Designing a nanobody against phosphoribosylpyrophosphate synthetase

The target is phosphoribosylpyrophosphate synthetase from Saprospiraceae, possibly a single domain of it: MILDKYDTLMVAVDDLTAKGYTDTFKARKQVVEALYAKQEFDPEDLRIVKTYRFDGMTNPSDDVELFAIMANDGTMGTLVHSYGAEEDQNADMIKKIKFA

The starting binder is a nanobody of 116 residues: EVQLVESGGGQVETGGSLRLSCQASGSFSSINTMAWFRQRPGKEREFVATINLGKPRITYGSSVKGRFTISRDNAKSTVYLQMNSLKPEDTAVYYCYAFSGSYSSWGQGTQVTVSS

Predicted structure:
């Protein structure tokens, strides 16, 4: 049986990595950085291919969104956004990235 | 603006080969990236391969690496996906996708069926 929904964030990241999403994206204030490709992108040069949400009923800090992203130079990767992590991802920048 | 038309799908036996084509019309020279995705029955759409049209950069999904080859023919405004050593799990609708800057386009898809 094959499932489209992942049980945990780490399982999701591992599976997406196996499917070609091998980079890690960080949304900064002015750019989105691909950490392994060492490239910076404007949000219009990126597309969200799919999103996944992980929330725990008893752990509000478990509200996490995972984005599978493709860049205009062919870079594929993931972006993890925790709504409780105030410094790691710029939420306004994430909102500028369009869906594929 | 760009329209994409896939072709080359069909039925083939396990171990066989197919070549998919994605022909772009309109402003082909303005496209930065073309990619192949597929959607297997009951599954989410998944990445297959991508090619940057400005730089020679190609990326494959791990399940197809070594078996599939993406290439391009700029004179025909066409990107190809050569699929070798096909397996039943490669059965899917294959979609071409292109984007540049603020716009993007999906093709309508072409069915690939790999029989045992």
């Amino acid at each position: 049986m094959i499932l489209d929904k992942y049980d945990t964030l780490m399982v999701a990241v591992d599976d997406l990595t196996a499917k070609g999403y091998t980079d890690t994206f960080k949304a900064r204030k002015q750019v989105v950085e691909a950490l392994y490709a060492k490239q910076e992108f404007d949000p219009e040069d990126l597309r969200i291919v799919k999103t996944y949400r992980f929330d725990g009923m008893t752990n509000p800090s478990d509200d996490v969104e995972l984005f599978a992203i493709m860049a205009n130079d062919g870079t594929m990767g993931t972006l993890v956004h925790s709504y409780g992590a105030e410094e790691d991802q710029n939420a306004d920048m994430i909102k500028k990235i369009k869906f594929a | 603006e760009v329209q994409l038309v896939e072709s080359g799908g069909g039925q083939v036996e396990t171990g066989g080969s197919l070549r998919l084509s994605c022909q772009a019309s309109g402003s082909f020279s303005s496209i930065n990236t073309m990619a192949w995705f597929r959607q297997r029955p009951g599954k989410e759409r998944e990445f297959v391969a991508t090619i940057n049209l400005g730089k020679p950069r190609i990326t494959y999904g791990s399940s197809v690496k070594g078996r599939f080859t993406i290439s391009r023919d700029n004179a025909k405004s066409t990107v190809y996906l050569q699929m070798n050593s096909l397996k039943p799990e490669d059965t899917a609708v294959y979609y071409c996708y292109a984007f540049s800057g603020s716009y993007s386009s999906w093709g309508q898809g072409t069915q690939v069926t790999v029989s045992s």

Residues are numbered sequentially along each chain, not by an antibody scheme. All structures and outcomes here are computed predictions that no experiment has verified.

The site includes the target's strand residues R47, V49 and M70, a turn from N72 to G74, and the acidic group D42, E44 and D45. Binder F37, F47, Y97 and W106 lie against largely nonpolar surface, CDR1 and CDR2 meet the turn, and CDR3 runs beside target R47. Mutations always refer to the binder. Each trial is compared with the reference, the best design up to that point.

Trial 1. The predicted affinity conferred by S102Y/Y103H trails that of the reference. In the starting CDR3, S102 grazes target R47 and K98, and the backbone of Y103 hydrogen-bonds to target R47. The variant has no reliable bound structure, so the loss cannot be traced to either mutation.

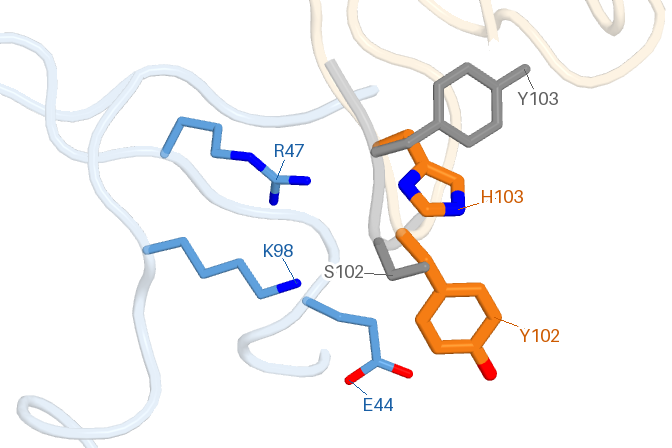
S102Y/Y103H near target E44, R47 and K98, with old side chains in gray, new ones in orange and target residues in blue. Throughout, dashed lines are the polar contacts of just the one model drawn; some don't hold up in repeat predictions, and the text doesn't count them.

Trial 2. The T33S/F99Y variant's computed affinity decreases. T33 in CDR1 touches target N72 and bonds to its backbone, while binder F99 in CDR3 rests on target R47, M70, A71 and N72. The variant cannot be placed with confidence. Removing a methyl group may loosen the packing, or the added hydroxyl may lack a partner.

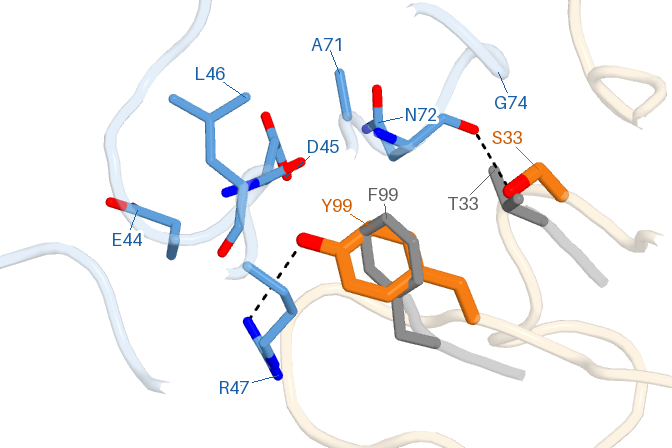
T33S/F99Y beside target R47, A71 and N72.

Trial 3. F99L/S104M is predicted to render the binder less potent at binding the target. Leucine replaces a broad ring with a shorter, branched chain, and methionine adds bulk where CDR3 residue S104 only brushes target R47. No dependable complex emerges to show which matters.

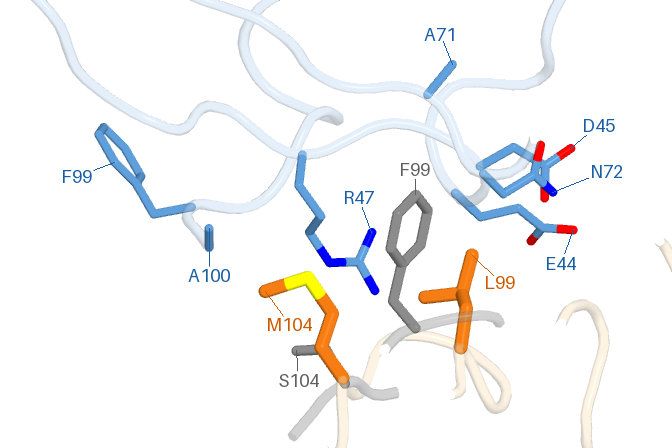
F99L/S104M near target R47, A71, N72 and A100.

Trial 4. The modelled affinity conferred by N52I/T59F falls below that of the reference. In CDR2, N52 hydrogen-bonds to the backbone of target N72 and touches target D73, while T59 scarcely reaches target G74. Isoleucine cannot supply that side-chain bond, which may contribute, but the variant's placement is uncertain.

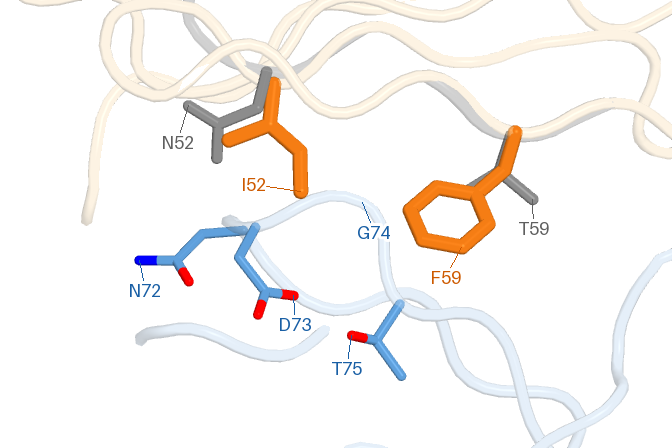
N52I/T59F, overlaid on the earlier design's pose, beside target N72 to T75.

Trial 5. The T50L variant's predicted affinity increases. T50 in CDR2 touches only target G74, whereas leucine also reaches target M70. Binder F47 shifts from target Y21 to M70, and binder Y97 gains packing and a hydrogen bond with target R47, although binder F99 leaves target A71. A longer aliphatic chain probably fills this nonpolar patch better. T50L enters the reference.

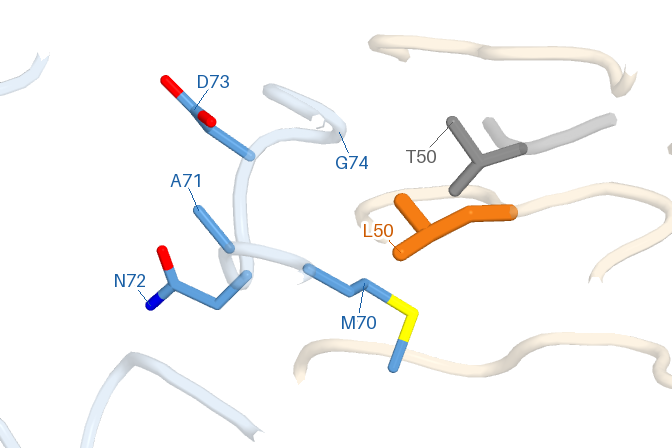
T50L beside target M70 to G74.

Trial 6. Y97N is expected to make the binder far less potent at binding. Y97, at the base of CDR3, spans target R47, M70 and A100 and hydrogen-bonds to the arginine. With asparagine there is no credible bound structure, suggesting that a small amide cannot replace the ring's broad surface.

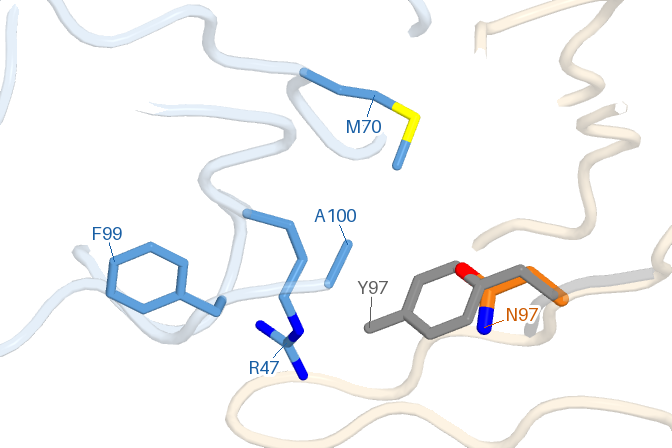
Y97N, overlaid on the earlier design's pose, near target R47, M70 and A100.

Trial 7. The computed affinity conferred by R57K/F99M about equals that of the reference. In CDR2, R57 lies against target D73, and lysine keeps this contact and forms a salt bridge. M99 retains target R47 and N72 but trades M70 for D45. Both mutations may be tolerated, or their effects may cancel. Neither is kept from this trial.

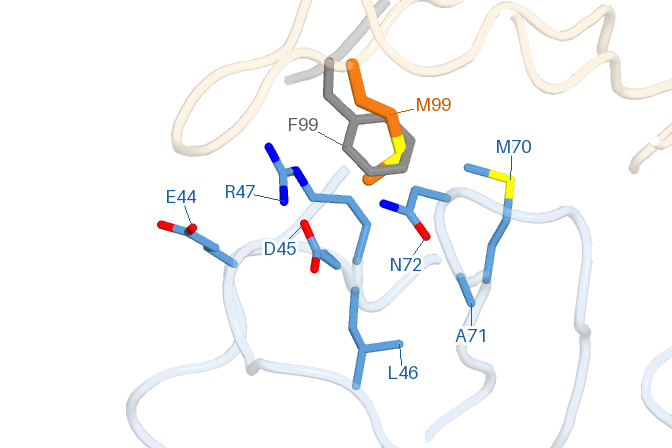
F99M near target D45, R47, M70 and N72.

Trial 8. The N52D variant's predicted affinity decreases sharply. Asparagine bonds to the backbone of target N72, but aspartate loses that bond and sits against target D73. The shapes are nearly identical, so the likely causes are the missing hydrogen-bond donor and repulsion between the two carboxylates.

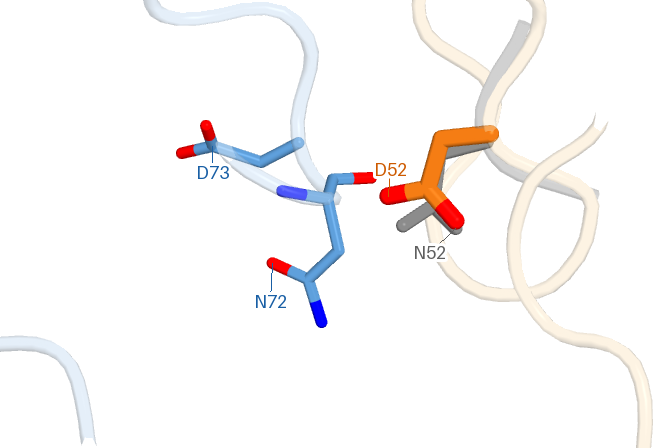
N52D beside target N72 and D73.

Trial 9. L50Y/F99M is predicted to leave the binder much less potent at binding. L50 fits against target M70 and G74, and binder F99 against target R47, M70 and N72. The variant has no trustworthy placement. Since F99M appears without overall loss in trial 7, suspicion falls on tyrosine, which may be too large for position 50.

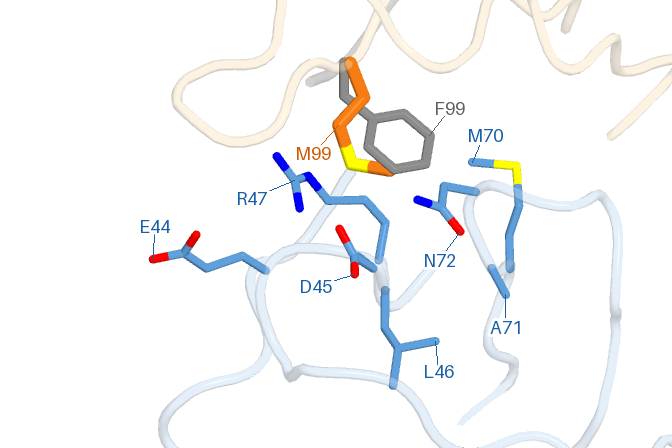
F99M, overlaid on the earlier design's pose, near target R47, M70 and N72.

Trial 10. The modelled affinity conferred by Y97D/S104W trails far behind that of the reference. The ring covering target R47, M70 and A100 gives way to a small acid, while tryptophan replaces a serine that hardly meets R47. No convincing complex results. Trial 6 suggests that losing the tyrosine could suffice, even with a charge complementary to the arginine.

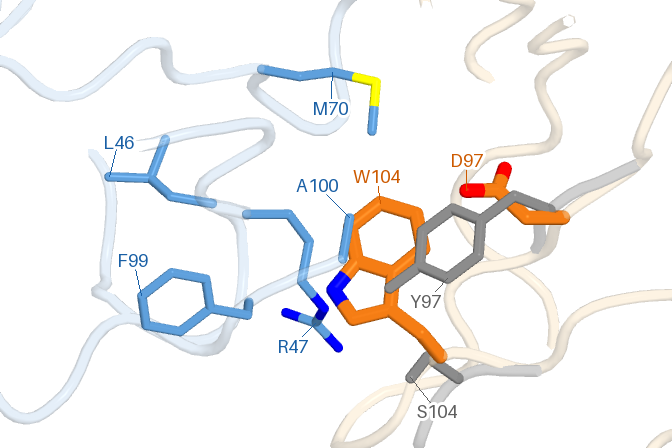
Y97D/S104W, overlaid on the earlier design's pose, near target R47, M70 and A100.

Trial 11. The F99M/G101R variant's predicted affinity increases greatly. G101 in CDR3 offers only a backbone hydrogen bond to target R47. Arginine preserves it and adds salt bridges to target D42, E44 and D45. M99 keeps the phenylalanine's contacts and adds target L46 and A71. Nearby, binder N52 moves its bond to the backbone of target D73, and binder L50 shifts from target M70 to M76. Charge pairing is the likeliest source of the gain, although neither mutation is tested alone. Both enter the reference.

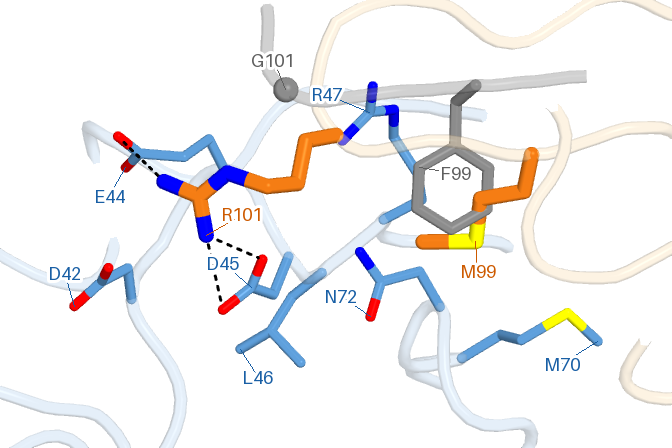
F99M/G101R near target D42, E44, D45, R47 and M70.

Trial 12. R57N is expected to render the binder less potent at binding. In the current reference, R57 forms a salt bridge with target D73, hydrogen-bonds to that residue's backbone and to target T75, and touches target G74. Asparagine only skims D73, and binder F47 loses target M70. The position appears to need length and positive charge, both of which lysine retains in trial 7.

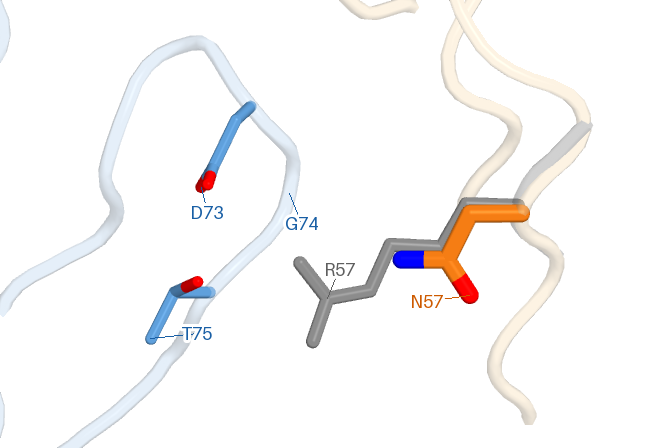
R57N beside target D73, G74 and T75.

Trial 13. The predicted affinity conferred by T33V/Y103F exceeds that of the reference. V33 gives up threonine's bond to the backbone of target N72 but packs against both N72 and D73. F103 makes a backbone hydrogen bond to target R47, which Y103 by now only grazes. Each mutation removes a hydroxyl while roughly preserving shape, perhaps easing burial, but their contributions cannot be separated. Both are carried forward.

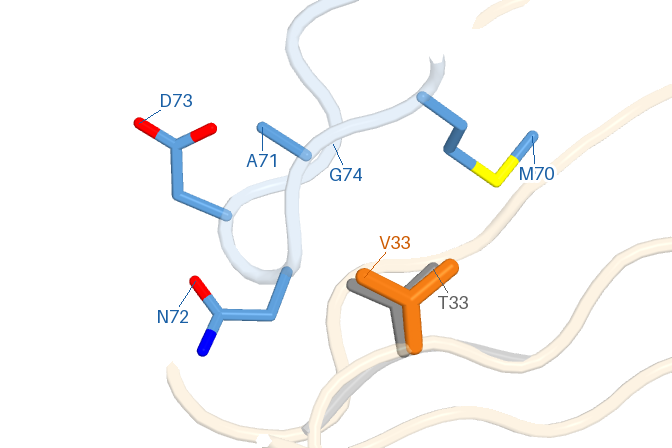
T33V beside target N72, D73 and G74.

Trial 14. The V33H/S104L variant's computed affinity decreases steeply. V33 nestles against target N72 and D73, and S104 now rests on target R47. Both replacements are larger, so crowding is plausible, but the variant yields no reliable complex in which to check this.

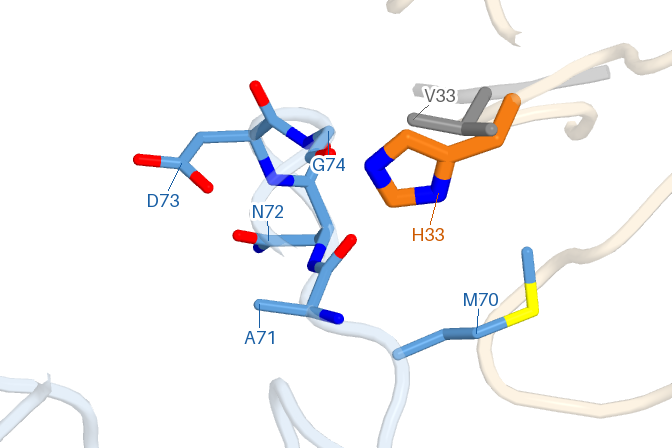
V33H beside target N72, D73 and G74.

Trial 15. R57I/S104T is predicted to make the binder less potent at binding. Isoleucine loses the arginine's hydrogen bonds to target D73 and T75, while T104 keeps serine's contact with target R47. Other contacts shift, and binder S100 loses its backbone bond to that arginine. The resemblance to trial 12 points to position 57, without excluding a cost from threonine.

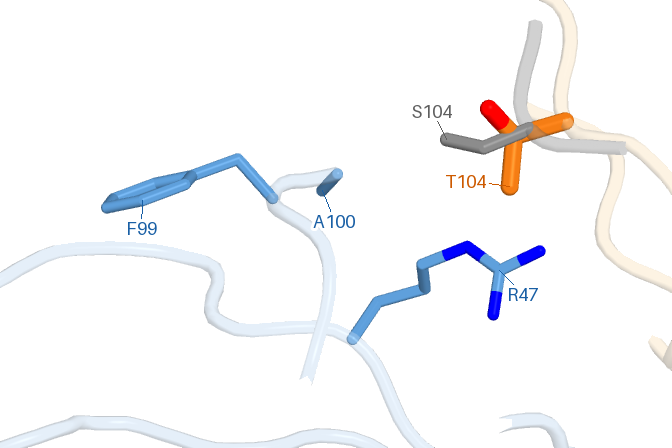
S104T near target R47, F99 and A100.

Trial 16. The modelled affinity conferred by L50W/S100R falls far short of that of the reference. L50 lies against target G74 and M76, and the backbone of S100 in CDR3 bonds to target R47. The variant's binding mode is unresolved. Tryptophan may overfill the space, as suspected for tyrosine, and the new arginine may be repelled by target R47.

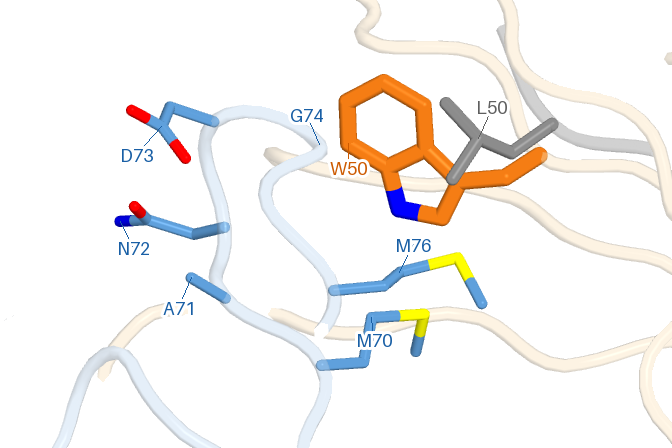
L50W near target M70, G74 and M76.

Trial 17. The Y97K/S102N variant's predicted affinity decreases markedly. Y97 covers target M70 and A100, whereas S102 has only a glancing contact with target R47. No confident structure is obtained. As in trials 6 and 10, loss of the ring is the likelier cause, and lysine also brings a positive charge near the target's arginine.

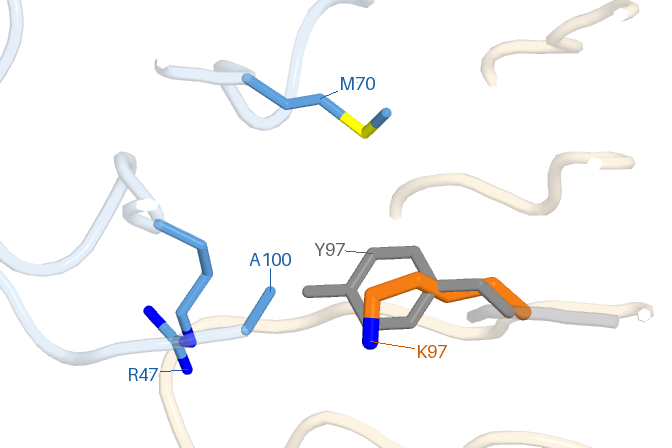
Y97K near target R47, M70 and A100.

Trial 18. R101Y/S104T is expected to render the binder far less potent at binding. Tyrosine touches target D45 and N72 but loses the salt bridges to target D42 and D45 and the backbone bond to target R47. T104 still rests on R47. Binder E44 also shifts from target Y52 to K50, and binder R57 loses its bond to the backbone of target D73. S104T accompanies a smaller loss in trial 15, so the missing charge at 101 is the probable main cause.

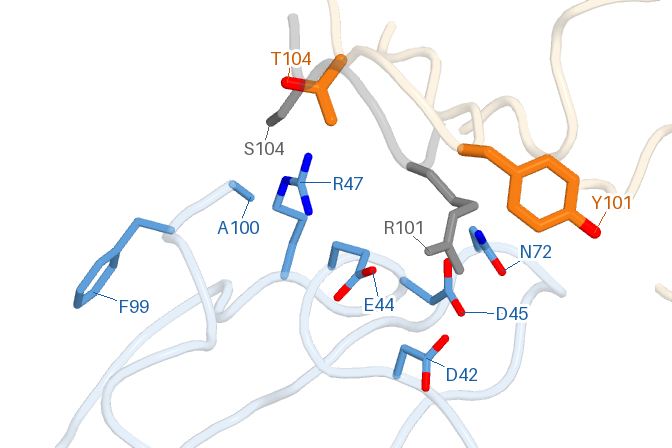
R101Y/S104T near target D42, D45, R47 and N72.

The best design is that of trial 13, which carries T33V/T50L/F99M/G101R/Y103F. Its interface is confidently modelled, and its predicted affinity is far above that of the starting binder.

Its sequence is: EVQLVESGGGQVETGGSLRLSCQASGSFSSINVMAWFRQRPGKEREFVALINLGKPRITYGSSVKGRFTISRDNAKSTVYLQMNSLKPEDTAVYYCYAMSRSFSSWGQGTQVTVSS

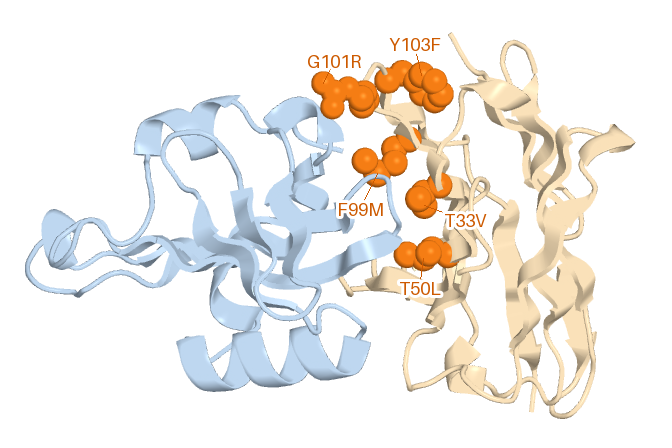
The final complex, with the target in pale blue, the binder in pale orange and side chains that differ from the start as orange spheres.

For this target, the predictions favor a nonpolar center bordered by matched polar groups. The center needs an aromatic ring at binder position 97 over target M70 and A100, and a medium aliphatic chain at 50 against target G74 and M76. Binder M99 fits between target R47 and the turn, and F37, F47 and W106 complete the packing. At the edges, the predictions favor arginine at binder position 101 facing the target's acidic group, a long basic residue at 57 beside target D73, and asparagine at 52 bonding to the turn's backbone. Compact valine at 33 and phenylalanine at 103 are favored as a pair, with the CDR3 backbone held against target R47.

The changes to avoid are an acid at binder position 52, small polar or charged replacements for Y97, and uncharged residues at 57 or 101. Large rings at 33 or 50 and bulky chains at 104 also appear unfavorable, although these are seen only alongside other mutations.